# Design review: a minibinder against dihydrodiol dehydrogenase

The target is dihydrodiol dehydrogenase from Mycobacterium sp. 1081908.1.

Target sequence: MNERITIANEFTEVVVQRVDTRNGSRLLISAPKTGRSISLDALEIEALTRQNTRTLAAMVGNPDGPLLPDEGEA

Starting binder: SAAVARFKRAADEFHDELEATGSLDDADEKRKNVMIASRGASPEATGRLLMVMIQIRQISEKGLPFDFDAIKKALDRVTELMKAEQ

A model of the two together, with the target as the first chain:
Amino acid sequence: MNERITIANEFTEVVVQRVDTRNGSRLLISAPKTGRSISLDALEIEALTRQNTRTLAAMVGNPDGPLLPDEGEA
Amino acid sequence: SAAVARFKRAADEFHDELEATGSLDDADEKRKNVMIASRGASPEATGRLLMVMIQIRQISEKGLPFDFDAIKKALDRVTELMKAEQ
């Protein structure tokens, strides 16, 4: 059974849960109010632990653009 | 450097496998190899790679077509960041 963890503050709410795939377990991180989500496997989560406040801020301000179009506010 | 060369090789193998199979799930072992090869990279290069991989997974999950040229270019930019930090 999947345990759901809700993490929230005055600005936002996220739901975190483990999901199983044929390629192993992943962490699903969802923002229900926006409908956005990502999933990360263990190697990707490990890579995330090597980030810091500065590099995370740089990811938000990245000028190179994503492979996906911005999904927008709708 | 040898680390940059290993990363470039892993990235090219992932791109080629993804293109050949059309399936991120089928290319999963090559994707893992890229992540492993990135362990020596700076937080900046690693963060860029993570953004690329998250977006590839989102494309796959939404059933959208892969843009293999854009993916190769995005992975090449990570390689260039790793070269620049030498």

All structures and effects on binding here are computed rather than measured, and reflect how a structure prediction model judges the interface.

1. Binder Ser38 to Leu with Leu49 to Gly is a probable wash for predicted binding. Position 38, in helix 2, hydrogen bonds to target Arg50 through its backbone, which leucine can do as well as serine. Position 49, in helix 3, has no steady target contact either way. Neighbouring residues pick up contacts with target Arg50 and Ala47 to no clear benefit, so the starting design remains the parent for further mutation.

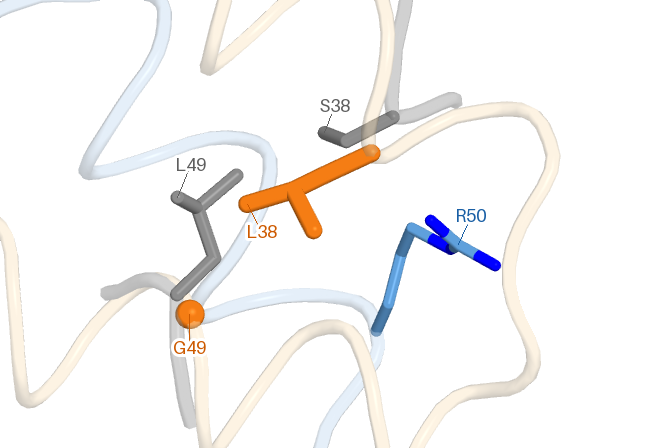
Ser38 to Leu and Leu49 to Gly with target Arg50, showing old side chains in gray, new ones in orange and target residues in blue. Dashes in these pictures mark polar contacts in a single prediction; a bond that most other predictions lack is treated as absent in the text.

2. Think of Gly47 to Ser with Val52 to Leu as a predicted upgrade to binding. Both sit in helix 3. Gly47 only grazes target Gln51 and Met59, whereas serine rests against Met59. Val52 hardly reaches target Leu67, while the longer leucine packs against both Pro66 and Leu67. Each mutation plausibly fills a little empty space beside a nonpolar surface, though their shares cannot be separated. This candidate becomes the parent.

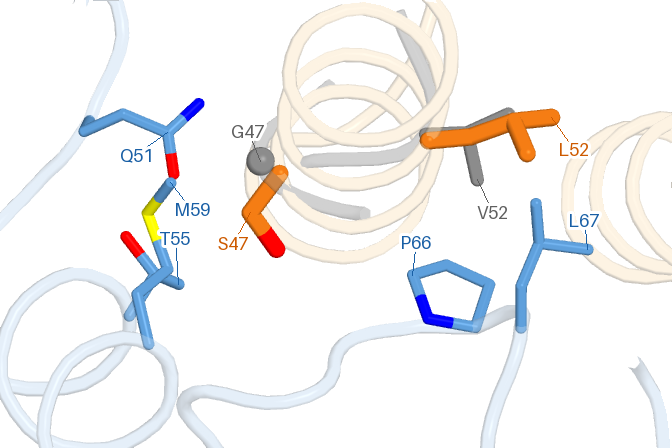
Gly47 to Ser and Val52 to Leu, with target Gln51, Met59, Pro66 and Leu67.

3. According to the prediction, the candidate with Pro43 to Glu and Ala70 to His binds worse than the parent. At the start of helix 3, position 43 trades a backbone hydrogen bond to target Gln51 for a bond to Asn52. His70, in helix 4, settles against target Leu67, but binder Leu52 loses target Pro66, and binder Gln55 loses its bond to the target Asp64 backbone. The new contacts may not repay the disturbance along this target loop.

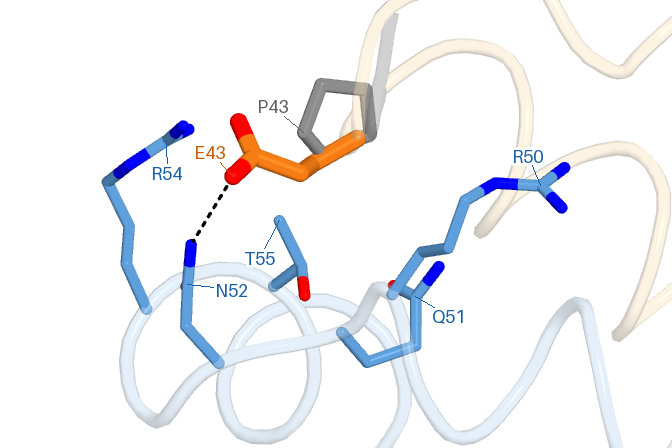
Pro43 to Glu, with target Gln51, Asn52 and Thr55.

4. Carrying Lys32 to Leu and Gln55 to Trp, the modelled complex appears far less stable than the parent's. Leu32, in helix 2, keeps the lysine's packing against target Leu43. Trp55, in helix 3, still meets target Leu67 but gives up the glutamine's hydrogen bonds to the Asp64 and Leu67 backbone. Binder Leu52 and Ile71 also lose target Leu67, suggesting that the bulky ring displaces the loop.

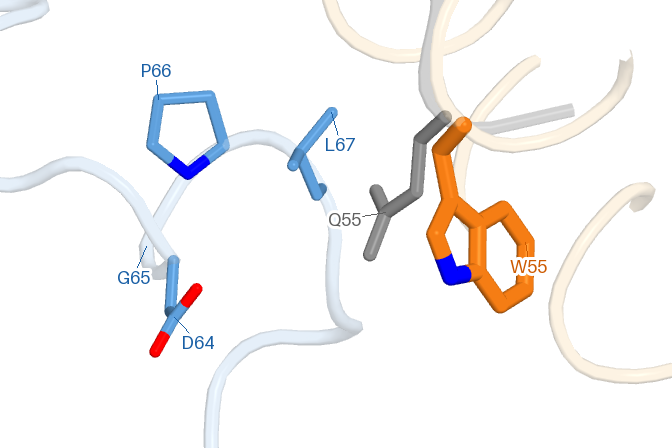
Gln55 to Trp, with target Asp64, Gly65, Pro66 and Leu67.

5. Arg31 to Asn with Gln58 to Tyr is a probable impairment to predicted binding. In helix 2, the short, neutral asparagine cannot replace the arginine's salt bridges to target Asp41 and Glu44. In helix 3, position 58 goes from brushing target Ser37 and Ile38 to lying against Leu68. Its neighbour Arg57 loses its links to target Ser39 and Glu44, so the cost could come from either mutation.

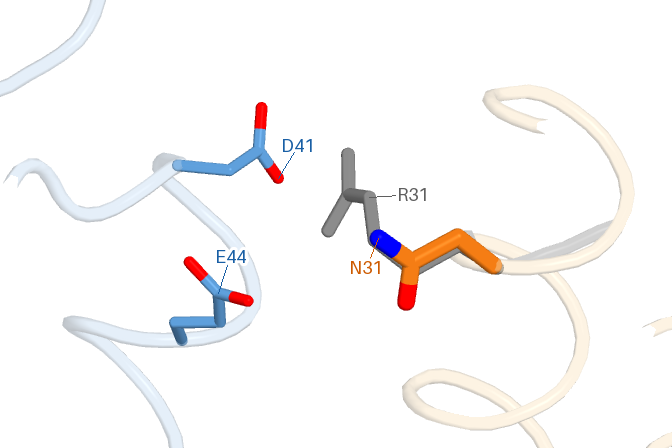
Arg31 to Asn, with target Asp41 and Glu44.

6. Think of Arg31 to Val with Leu50 to Gln as a large predicted downgrade. In the parent, Arg31 pairs with target Asp41 and Glu44, and Leu50 in helix 3 nestles among target Glu44, Leu48 and Met59. The candidate cannot be placed reliably on the target, so its contacts are unknown. A polar amide in the leucine's largely nonpolar seat is a plausible cause.

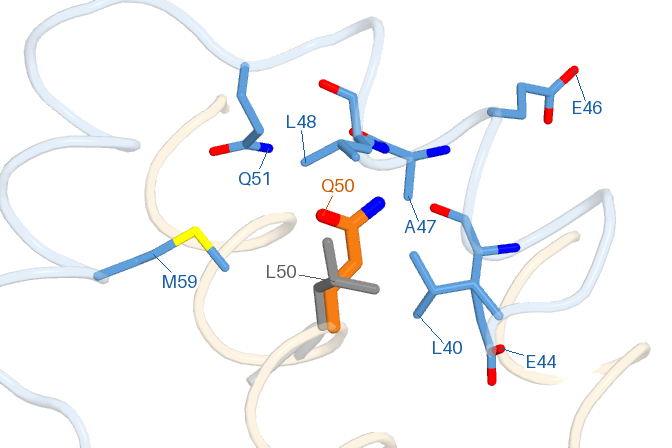
Leu50 to Gln laid onto the parent's pose, with target Glu44, Leu48 and Met59.

7. The prediction has the candidate with Arg39 to His and Arg57 to Met binding far worse than the parent. Arg39, in the loop after helix 2, forms a salt bridge with target Glu46. Arg57, in helix 3, pairs with target Glu44 and bonds to the Ser39 backbone, despite lying against the like-charged target Arg26. No trustworthy pose emerges, but losing these positive charges may cost more than relieving that repulsion returns.

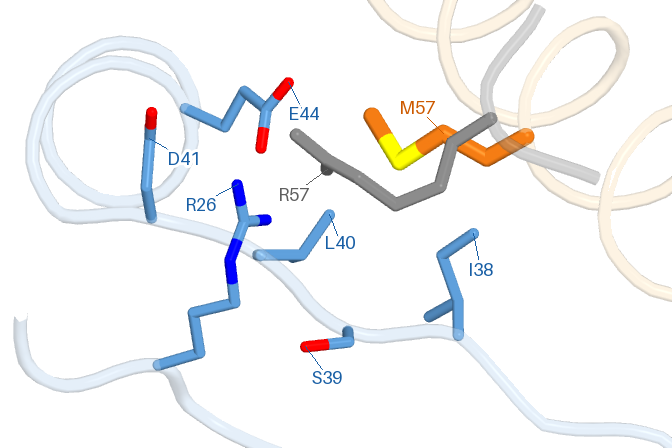
Arg57 to Met, with target Arg26, Ser39 and Glu44.

8. With Leu50 to Arg and Met51 to Gln, the computed complex appears far less stable than the parent's. These adjacent helix 3 residues both cover target Met59 in the parent, with Leu50 also reaching target Leu48 and Met51 reaching target Pro66. The candidate's placement is uncertain. Charged and polar side chains would have to shed water to occupy this greasy patch, probably with little compensation.

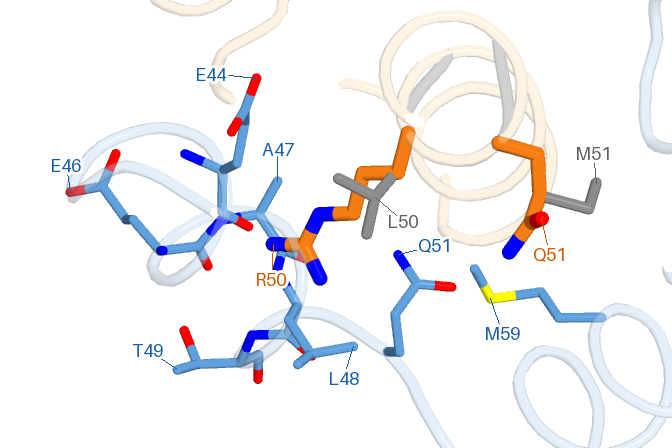
Leu50 to Arg and Met51 to Gln laid onto the parent's pose, with target Glu44, Leu48 and Met59.

9. Met35 to Gln with Ile36 to Met is computed as a probable impairment. Both helix 2 positions still touch target Leu43, but Gln35 lacks the methionine's packing against target Glu44. Farther along, binder Thr46 leaves target Ala47 and bonds to target Gln51, which loses its bond to binder Pro43. Thinner nonpolar cover on the target helix may explain the decline.

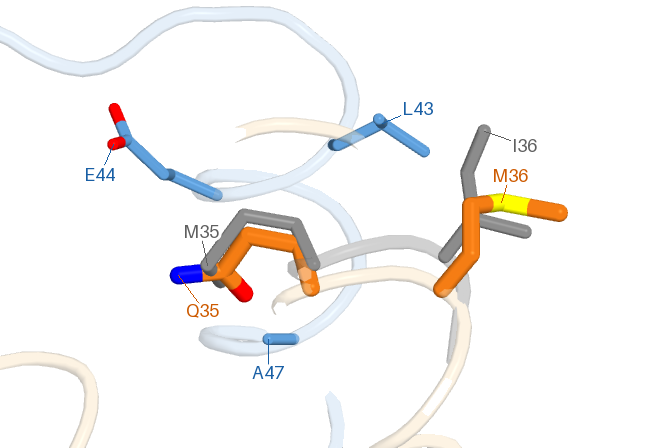
Met35 to Gln and Ile36 to Met, with target Leu43, Glu44 and Ala47.

10. Consider binder Glu44 to Ile with Met51 to Asp a downgrade to expected binding. Ile44, early in helix 3, forfeits a salt bridge to target Arg54 and only skims Thr55. Asp51, short and charged, gives up the methionine's packing against target Met59 and Pro66. Binder Leu52 also slips from target Pro66 and Leu67 to Leu68. Both the lost charge pair and the lost packing could contribute.

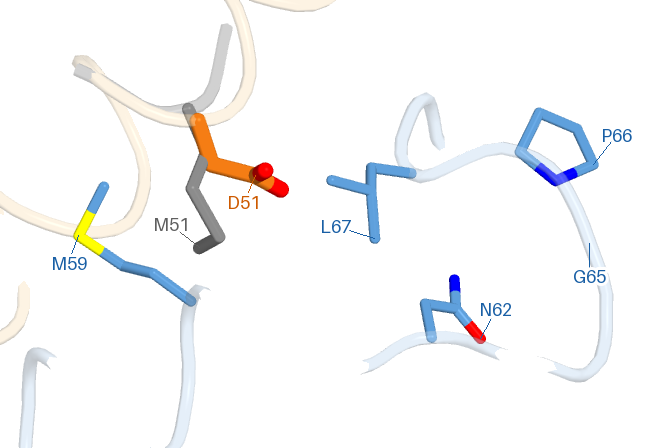
Met51 to Asp, with target Met59, Pro66 and Leu67.

11. According to the prediction, Asp28 to His with Ala70 to Phe binds far worse than the parent. His28, in helix 2, stays against target Asn23 and removes a negative charge near target Asp41. Phe70 spreads across target Pro66, Leu67 and Pro69, where alanine only grazes Leu67. These changes look helpful, so the contacts do not explain the result.

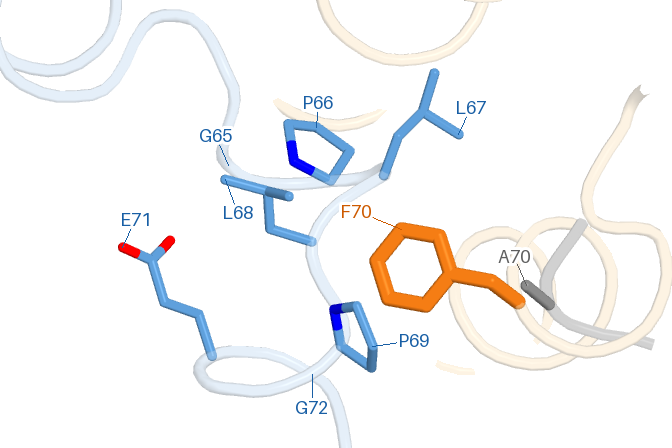
Ala70 to Phe, with target Pro66, Leu67 and Pro69.

12. Carrying Met35 to Phe and Glu61 to Ile, the predicted complex appears much less stable than the parent's. Phe35 keeps the contacts with target Leu43 and Glu44 and adds Ala47. Ile61, late in helix 3, loses only a glancing contact with target Ser39. Neither change obviously accounts for so large a drop, though a rigid ring may fit less comfortably than flexible methionine.

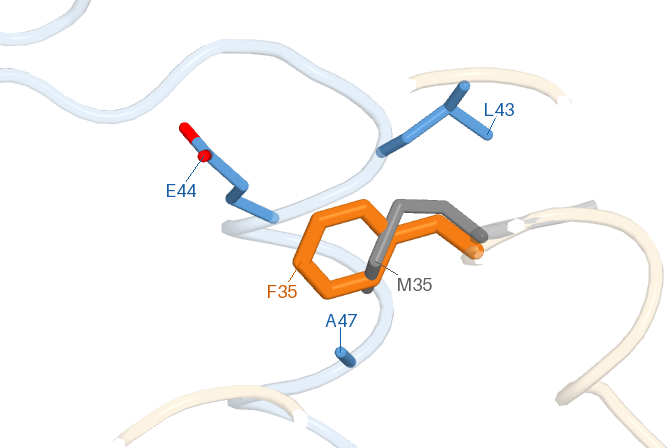
Met35 to Phe, with target Leu43, Glu44 and Ala47.

13. Ala41 to Lys with Ile59 to Leu is a probable improvement in predicted binding. Loop position 41 has no lasting target contact before or after, and position 59 in helix 3 still just brushes target Leu67. Nearby, binder Pro43 switches from hydrogen bonding to packing with target Gln51, while binder Thr46 bonds to that glutamine and leaves target Ala47. The mutated residues' own contacts offer no explanation, so the benefit may be indirect. This candidate becomes the parent.

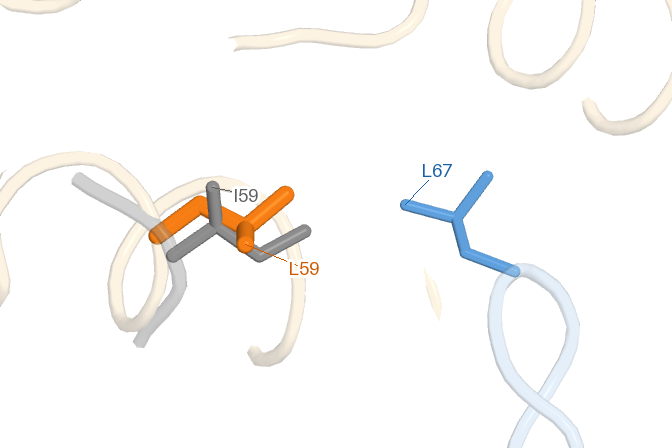
Ile59 to Leu, with target Leu67.

14. Think of Arg31 to Asn with Ala45 to Ser as a computed upgrade to binding. Asn31 again surrenders the salt bridges to target Asp41 and Glu44, and position 45 in helix 3 makes no steady contact either way. Elsewhere, binder Lys32 and Arg48 gain hydrogen bonds to the target backbone at Asn23 and Gly65 respectively, binder Met51 reaches target Pro63, and binder Asp28 no longer sits near the like-charged target Asp41. Set beside candidate 5, this suggests that the Arg31 bridges are dispensable in some sequence contexts. Both mutations carry forward into the new parent.

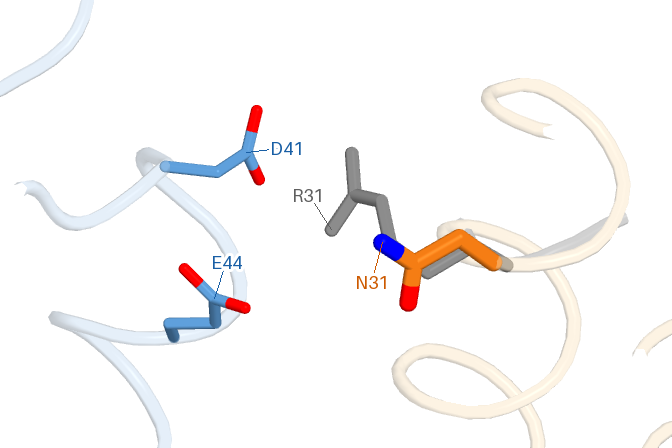
Arg31 to Asn, with target Asp41 and Glu44.

15. The candidate with Met35 to Asp and Ala70 to Val is predicted to bind far worse than the parent. It has no dependable pose from which to read contacts. Aspartate would replace the methionine's packing against target Leu43 and Glu44 with a negative charge beside that glutamate, a likely mismatch. Valine also adds bulk at position 70, where alanine lightly touches target Leu67.

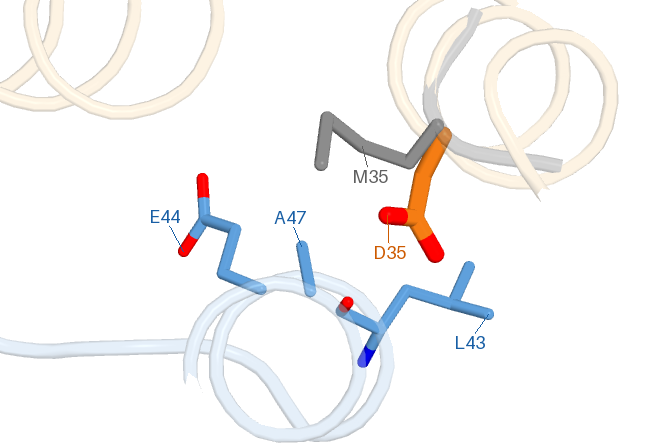
Met35 to Asp laid onto the parent's pose, with target Leu43, Glu44 and Ala47.

16. With Lys32 to Leu and Thr46 to Asp, the modelled complex appears far less stable than the parent's. Lys32 bonds to the target Asn23 backbone and leans on Leu43, while Thr46 in helix 3 bonds to target Gln51. The new arrangement is unresolved. A leucine side chain cannot donate a hydrogen bond, and aspartate may bring an unpaired charge into the interface, so either could be responsible.

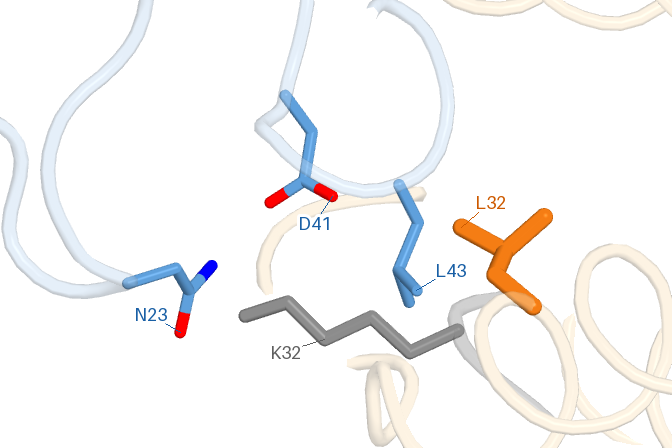
Lys32 to Leu laid onto the parent's pose, with target Asn23, Asp41 and Leu43.

17. Asp25 to Glu with Met35 to Pro is a probable impairment to predicted binding, and a large one. Again no reliable pose is found. Asp25, in helix 2, bonds to target Asn23 through its backbone, which glutamate could in principle preserve. Proline is the likelier culprit, since it may distort helix 2 and lacks the methionine's reach toward target Leu43 and Glu44.

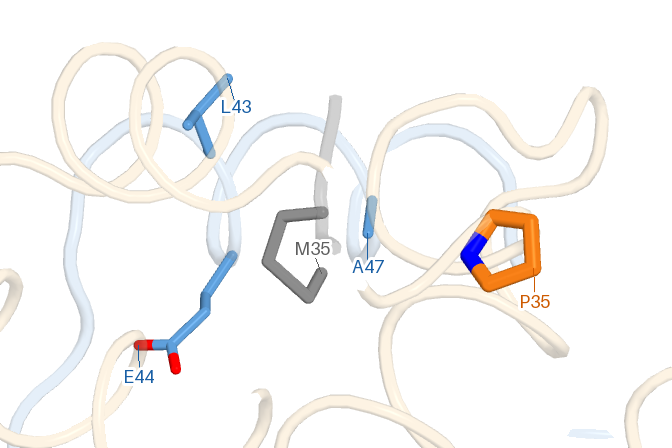
Met35 to Pro laid onto the parent's pose, with target Leu43, Glu44 and Ala47.

18. Regard Ser42 to Gly with Ser47 to Gly as a predicted downgrade. Loop position 42 has no steady target contact in either form, but Gly47 retreats from packing against target Met59 to skimming it and Gln51. Binder Pro43, Glu44 and Arg48 also lose contacts with target Gln51, Thr55 and Gly65 respectively. This agrees with candidate 2 in suggesting a role for Ser47, although both glycines may also loosen the start of helix 3.

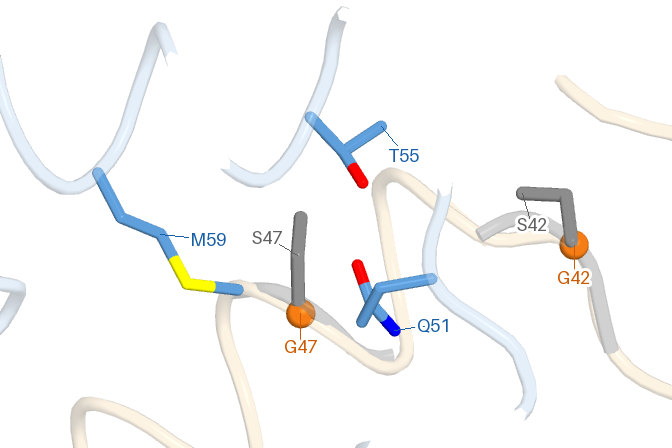
Ser42 to Gly and Ser47 to Gly, with target Gln51, Thr55 and Met59.

The best design is candidate 14, which has a confidently modelled interface and is predicted to bind far better than the start. It carries Arg31 to Asn, Ala41 to Lys, Ala45 to Ser, Gly47 to Ser, Val52 to Leu and Ile59 to Leu.

Final binder: SAAVARFKRAADEFHDELEATGSLDDADEKNKNVMIASRGKSPESTSRLLMLMIQIRQLSEKGLPFDFDAIKKALDRVTELMKAEQ

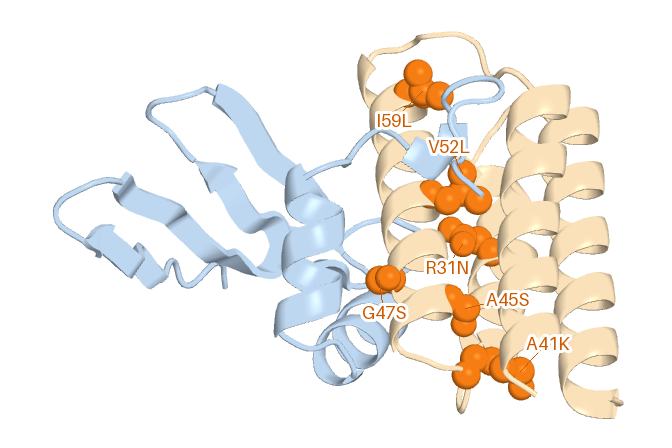
The final complex, with the target in pale blue, the binder in pale orange and side chains that differ from the start as orange spheres.

Because mutations come in pairs, preferences at single positions are inferences. The predictions favor a nonpolar core on binder helix 3, with Leu50, Met51 and Leu52 covering target Leu48, Met59, Pro66 and Leu67, and a small Ser47 filling in beside them. On helix 2, they favor flexible, nonpolar Met35 against target Leu43 and Glu44. Every candidate that replaces it, whether with glutamine, phenylalanine, aspartate or proline, fares worse.

Around this core, the predictions favor hydrogen bonding side chains at binder Lys32, Thr46 and Gln55, and complementary charges at binder Arg39 and Glu44, facing target Glu46 and Arg54. Binder Arg57 seems worth retaining, while Arg31 can be spared. They disfavor polar or charged replacements at binder positions 50 and 51, tryptophan at 55, and glycines around the start of helix 3. Position 70 is best left small, since every candidate that enlarges it is predicted to bind worse, even when it gains contacts.